The binder covers a surface of methylenetetrahydrofolate reductase from Fusobacteriales where a helix lies beside a short stretch of strand and several loops. All structures and binding outcomes here come from computation, and none has been measured.

The target sequence: MKNKVEAGTDFLTSQMFFDNDIFIKFKEKAEKLDIKVPLVAGIMPVTNAKQIKRIIELSKCSVPQKLDKLLEKYGDNPESMKKAGIMYASEQIIELLAYGIKGIHIYTMNKPEIAKEIMKNIEFAR

The starting binder, a nanobody of 113 residues: QVQLVESGGGLVQPGRSLRLSCAASGYTFDIFVMAWYRQAPGKQRELVASIFSSGNTNYADSVKGRFTISRDNGKNTVYLQMNSLKPEDTAVYYCNVNVDDYWGQGTQVTVSS

The predicted pose of the binder on its target:
């Protein structure tokens, strides 16, 4: 399994993902391997098109068509991209919660106000 | 106050090794990716290697098999083991965190006979 528990951590983190099915499959593999540490879904808010395109290059992670369309349409408008990214991350989290995933971590990207907005959006589902 | 401190550079002969390190301090948030870039005189800064919190790594083609990136998540430190150094590896090496606009001062690596 590529996403092994690192020394000094109390949780197992998947590869970076923008498609929730990737995390769900990771969870299924961990269960089959009887991995007992908590699983945490690390959510990356896609609020800065330049930064996220660089991250995608670095990670070679897959990009769902839905996200690709948002980047194409809104990526050149910082405020629109920020709002679209917040909603995308919020929807990811709501879906994971519906699947019974309990460990969610939001990467702040040095912008805690973005995480605050996401937490506001998902409050009803917690 | 975020700080990135690179170290481990120096002057070495071709074929030798160096180990670079970068300590990231002042981060109160999770670091999901750390990377090494380099900039040779008259050239643009280029990605050398990256490592994610998951342990996944990526390398520029020019350094594959010679360089190894690693990180210590407990100390927010990233390393670059550089083996079989070539004159073409001569550059200032910079670390970067979360693909942010913050850059350290860099550490000079010079490979010359």

Numbering is sequential along each chain and follows no antibody scheme. Substitutions are always in the binder, and target residues are marked as such. Each mutant is compared with the parent, the best design up to that point.

With F32L in CDR1 and S50Q in CDR2, the binder is predicted to bind the target less tightly. Neither this mutant nor the starting design can be placed reliably on the target, so contacts offer no explanation. The starting design remains the parent.

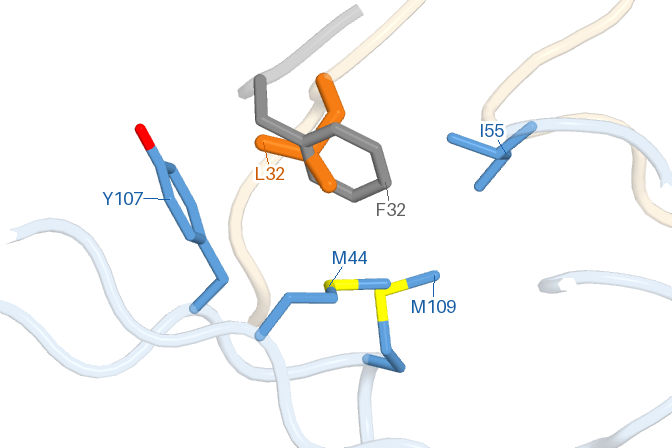
F32L near target M44, I55, Y107 and M109, with the old side chain gray, the new one orange and target residues blue. Dashes in these pictures mark polar contacts in a single prediction; the description keeps to bonds found in a majority of the models.

The predicted affinity of the S50A mutant comes out about even with the parent's. Removing the serine hydroxyl leaves the binding mode just as uncertain, and S50 stays.

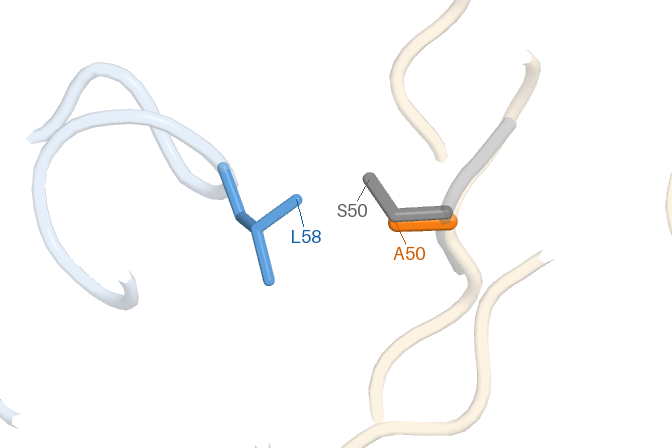
S50A near target L58.

F32L on its own gives a binder that is expected to bind far more tightly. A well-defined complex now appears, with L32 nestled among target M16, M44, I55, Y107 and M109. This pocket is largely hydrophobic, and a branched, flexible leucine probably fits it better than a rigid phenyl ring. The result also points to S50Q as the liability in the earlier pair. F32L is carried forward.

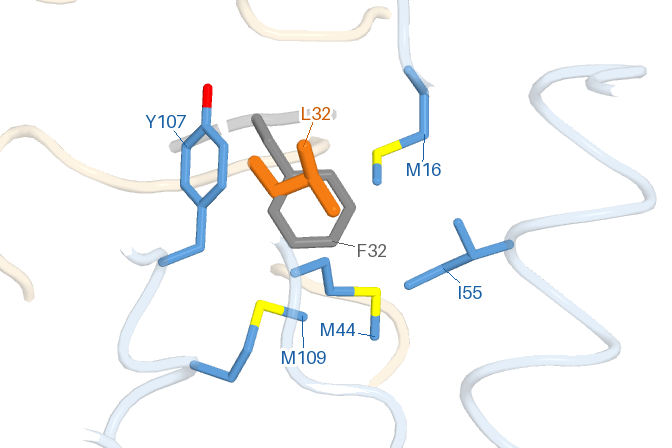
F32L among target M16, M44, I55, Y107 and M109.

Predicted affinity after F52L, in CDR2, is greatly reduced. The F52 ring lies across I55, L58 and S59 of the target helix, whereas leucine reaches only S59. Binder D30 also loses touch with target Y107. The broad aromatic face seems necessary to cover the helix's nonpolar side chains, and F52 stays.

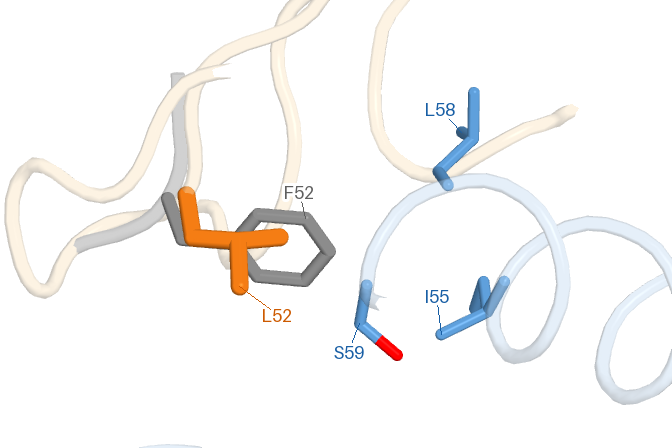
F52L beside target I55, L58 and S59.

If the binder takes N56A in CDR2 and V99S in CDR3, its complex with the target is expected to form more readily. N56 only grazes target K2, Q15 and S59, and alanine makes no lasting contact. S99 rests against target R54 and I55 as valine does, while binder D101 gains a salt bridge to target K50. A smaller residue at 99 may let CDR3 settle closer to these positive charges, though the gain cannot be assigned to either substitution. Both enter the parent.

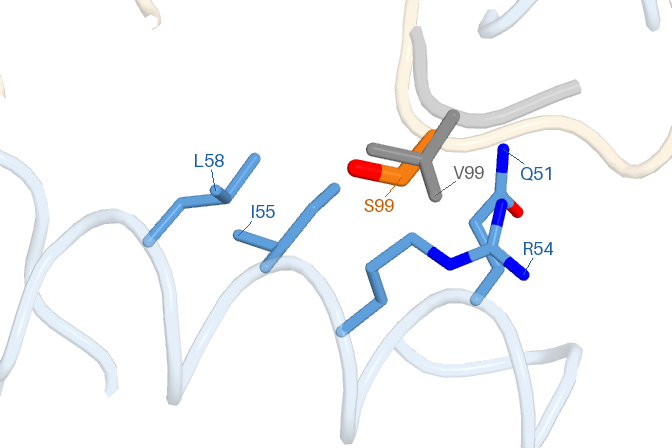
V99S beside target Q51, R54, I55 and L58.

For F29H, in CDR1, the predicted outcome is a gain of affinity. Neither side chain touches the target consistently, so direct contacts do not explain it. An effect on the shape of the loop is one possibility. H29 is carried forward.

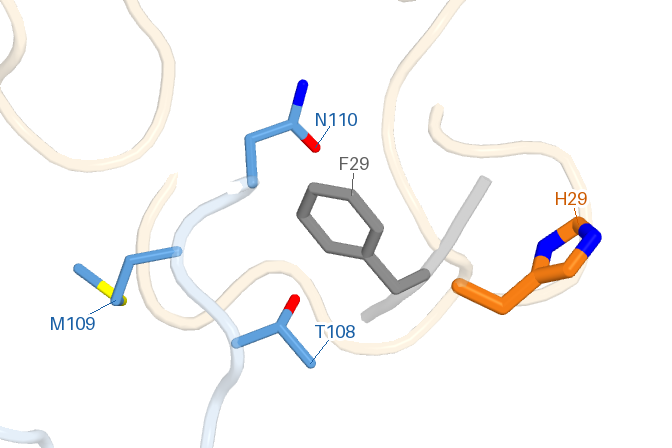
F29H with target T108, M109 and N110.

With L32F and A56K, the binder appears in the model to bind less tightly. Phenylalanine occupies the leucine's pocket but loses target M109, and K56 merely brushes target K4 where alanine brushes target Q15. Binder S50 comes away from target L58, and binder F52 from target M16 and I55, although binder N58 gains a hydrogen bond to the backbone of target L58. The ring may be displacing CDR2, but this pair alone cannot separate the two substitutions. Neither is kept.

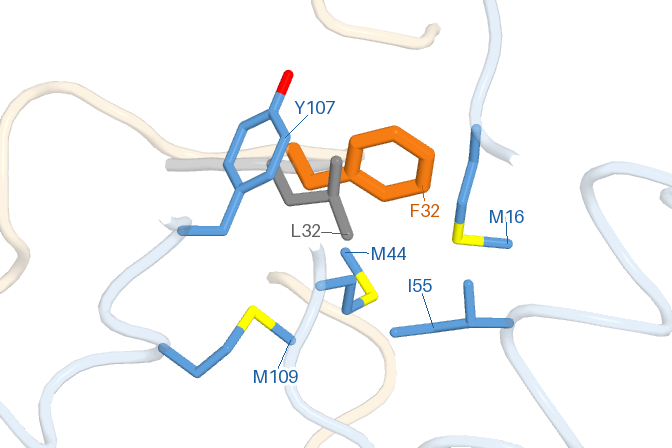
L32F among target M16, M44, I55, Y107 and M109.

The computed affinity of the L32W mutant falls far behind the parent's. Tryptophan touches the same target residues as leucine, but the binder shifts on the target. Binder T28 and D30 lose hydrogen bonds to target T108, and D30 no longer leans on target H105. New contacts from binder H29, V33 and N58 do not compensate. The indole is probably too large to enter without disturbing the rest of CDR1, and L32 stays.

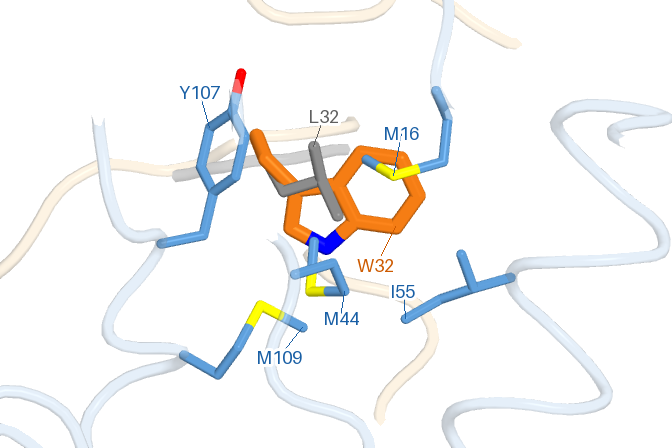
L32W among target M16, M44, I55, Y107 and M109.

L32H gives a binder that is predicted to bind much more loosely. Histidine retains target M44 and Y107 but gives up M16, I55 and M109. Hydrogen bonds from binder T28 to target T108 and from the binder D100 backbone to target R54 disappear, as does binder F52's contact with target I55. A polar ring is likely a poor match for a methionine-rich pocket, so the parent keeps leucine.

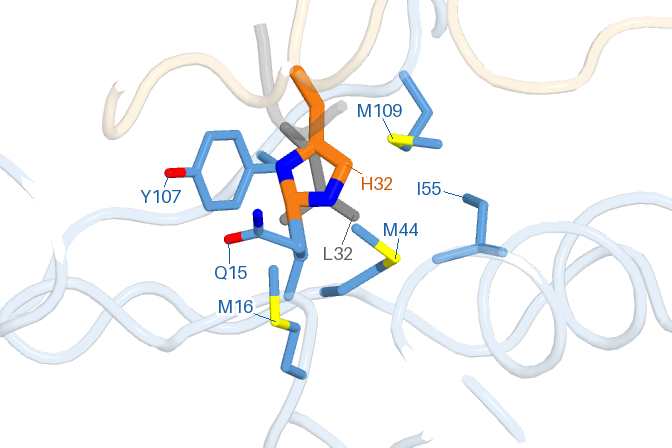
L32H with target Q15, M16, M44, I55, Y107 and M109.

Modelled affinity after A56R and S99V is reduced. Arginine reaches target S59 and hydrogen bonds to its backbone, a contact alanine lacks. Valine still sits against target R54 and I55, but the backbone hydrogen bonds to R54 from binder positions 99 and 100 are gone. Binder L47 also loses target L58, and binder F52 loses target M16. Valine's branching may hinder the CDR3 backbone, though arginine could share the responsibility. The parent is unchanged.

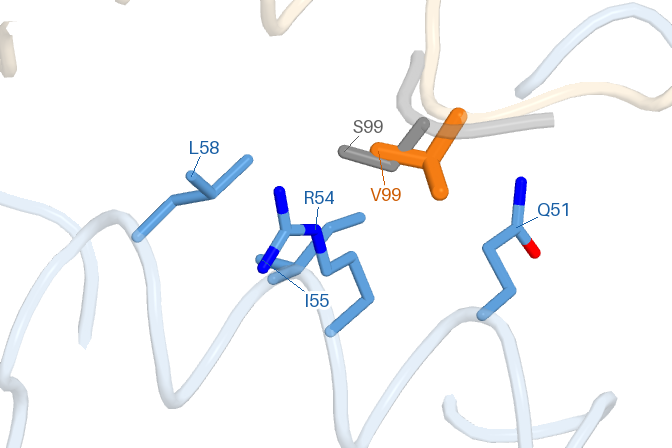
S99V beside target Q51, R54, I55 and L58.

If the binder takes Y27F in CDR1, the complex is predicted to form less readily. Either ring lies against target N110, so the losses are indirect: binder T28's hydrogen bond to target T108, binder D30's packing with target H105 and binder F52's with target M16. The tyrosine hydroxyl may help position CDR1, although no target partner for it is evident. Y27 stays.

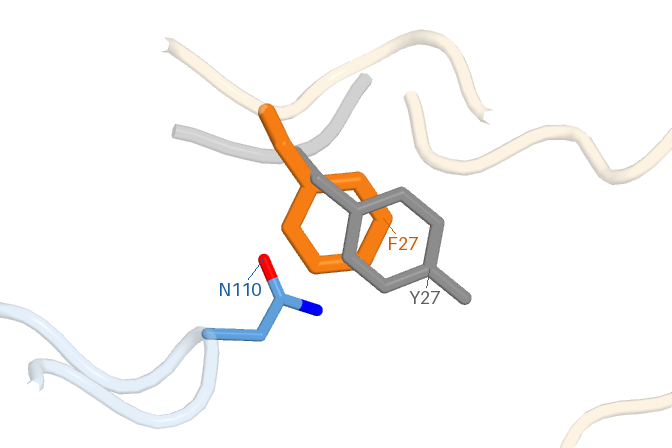
Y27F beside target N110.

For L32F alone, the predicted outcome is a loss of affinity. As in the pairing with A56K, position 32 loses target M109, binder S50 and F52 lose the same packing, and binder N58 gains the same hydrogen bond. Phenylalanine is thus enough to produce those changes without the lysine, which supports a poor fit of the ring. Leucine is retained.

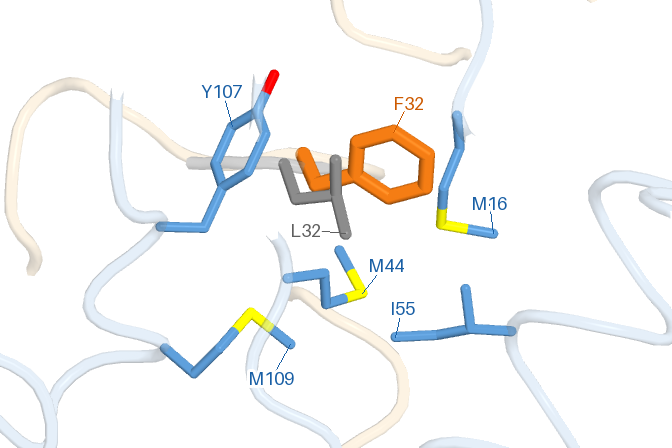
L32F among target M16, M44, I55, Y107 and M109.

With N58Q in CDR2, the binder is expected to bind about as tightly as the parent. Asparagine skims target L58 and K60, and the longer glutamine adds only a glancing contact with target E57. Either amide seems acceptable at this edge of the interface, and the parent keeps N58.

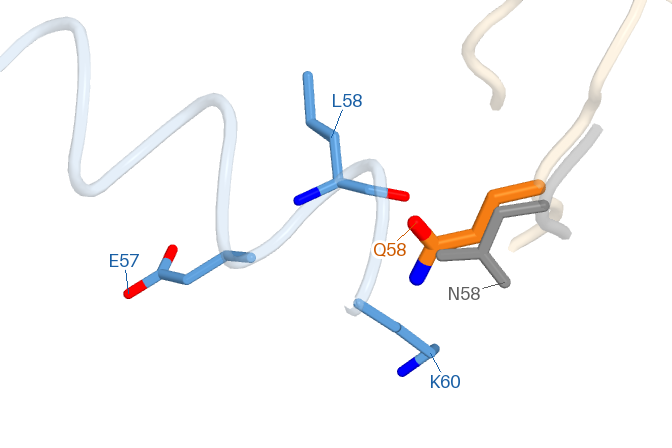
N58Q near target E57, L58 and K60.

The predicted affinity of the S99A mutant comes out roughly level. Alanine preserves both the packing with target R54 and I55 and the hydrogen bond to R54, which uses the binder's backbone. Binder V33 picks up target L58, while binder L32 and F52 lose target I55. Small size probably matters more here than the hydroxyl. S99 stays.

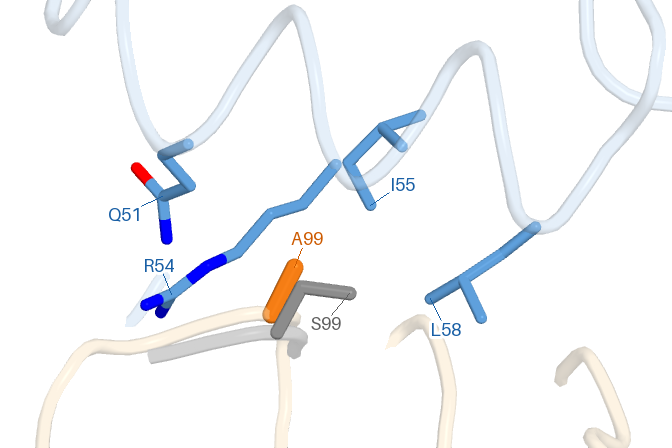
S99A beside target Q51, R54, I55 and L58.

D30P, in CDR1, gives a binder that is modelled as binding more loosely. Aspartate hydrogen bonds to target H105 and T108, including the T108 backbone, and lies against target H105 and Y107. Proline keeps the packing but makes none of the hydrogen bonds. Their loss is the likely cost, and D30 is retained.

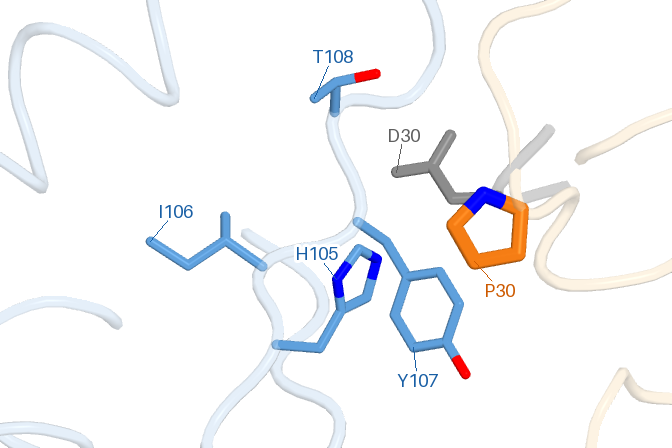
D30P beside target H105, I106, Y107 and T108.

Computed affinity after N98T and D100Q, both in CDR3, is sharply reduced. Threonine keeps asparagine's backbone hydrogen bond to target Q51 and its contact with target M109. Q100 loses the backbone hydrogen bond to target R54 and only grazes target Q51 and M109. Binder T28 loses its bond to target T108, while binder V33 gains target L58. Removing a negative charge near target K50 and R54 may hurt, but neither substitution is isolated, and neither is kept.

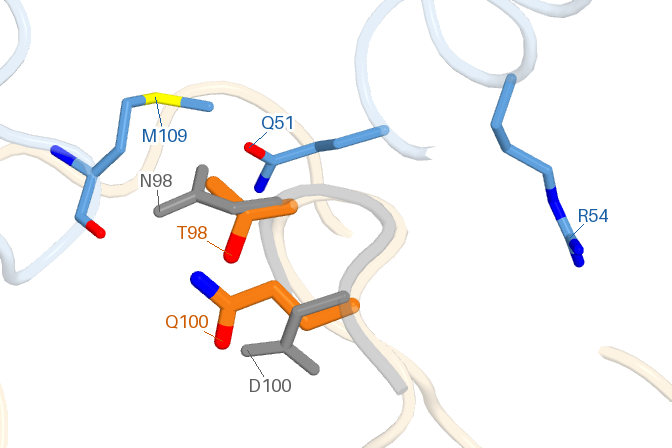
N98T and D100Q beside target Q51, R54 and M109.

If the binder takes G55A in CDR2, the complex is expected to form about as readily. Glycine has only a faint contact with target K4, and alanine has no persistent one. This peripheral position seems to have room for a methyl group but no use for it. G55 stays.

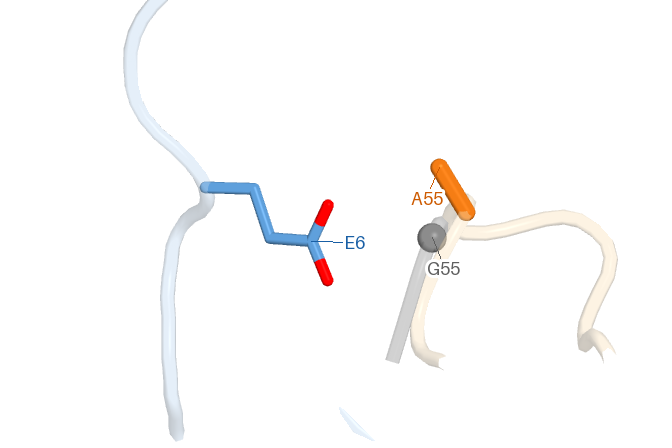
G55A near target E6.

For N98G, the predicted outcome is a large loss of affinity. Glycine gives up the contact with target M109, and the backbone hydrogen bond moves from target Q51 to R54, which binder S99 no longer bonds to. Binder T28 and D30 lose contacts with target T108 and H105 respectively, while binder V33 gains target L58. Without a side chain at 98, CDR3 probably loses both packing and shape. N98 is retained.

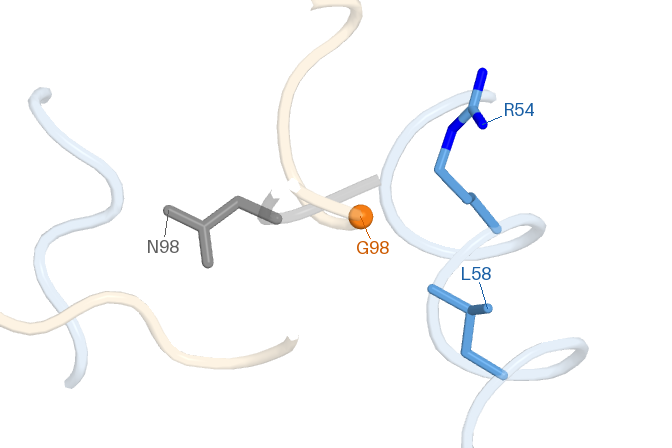
N98G near target R54 and L58, with the old binder overlaid on the new pose.

The best design overall carries F29H, F32L, N56A and V99S. It is predicted to bind far more tightly than the starting design, through a confidently modelled interface.

Its sequence: QVQLVESGGGLVQPGRSLRLSCAASGYTHDILVMAWYRQAPGKQRELVASIFSSGATNYADSVKGRFTISRDNGKNTVYLQMNSLKPEDTAVYYCNVNSDDYWGQGTQVTVSS

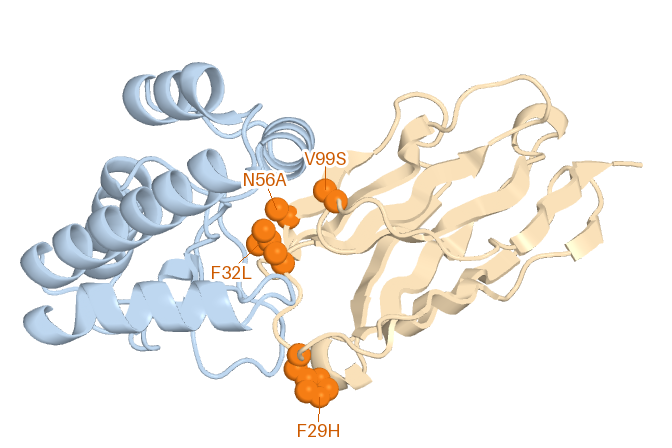
The final complex, with the target pale blue, the binder pale orange and the side chains that differ from the start as orange spheres.

Against this target, the predictions favor a hydrophobic center with polar anchors on either side. The center needs leucine at binder position 32 for the pocket of target M16, M44, I55, Y107 and M109, and an aromatic F52 across target M16, I55, L58 and S59. Binder L47 and a small residue at 50 rest against target L58, and binder S53 hydrogen bonds to target Y107.

On one side, CDR1 does best with tyrosine at 27 against target N110, and with T28 and D30 hydrogen bonding to the stretch from target H105 to N110. Histidine is preferred to phenylalanine at 29, for unclear reasons. On the other side, CDR3 uses N98 against target M109, serine or alanine at 99, backbone hydrogen bonds to target Q51 and R54, and an acidic D101 paired with target K50 and R54.

The predictions argue against rings at 32, leucine at 52, phenylalanine at 27, proline at 30, glycine at 98 and probably glutamine at 50. The pairs A56R with S99V and N98T with D100Q are also best avoided, while the conservative changes tried at binder positions 55 and 58 make little predicted difference.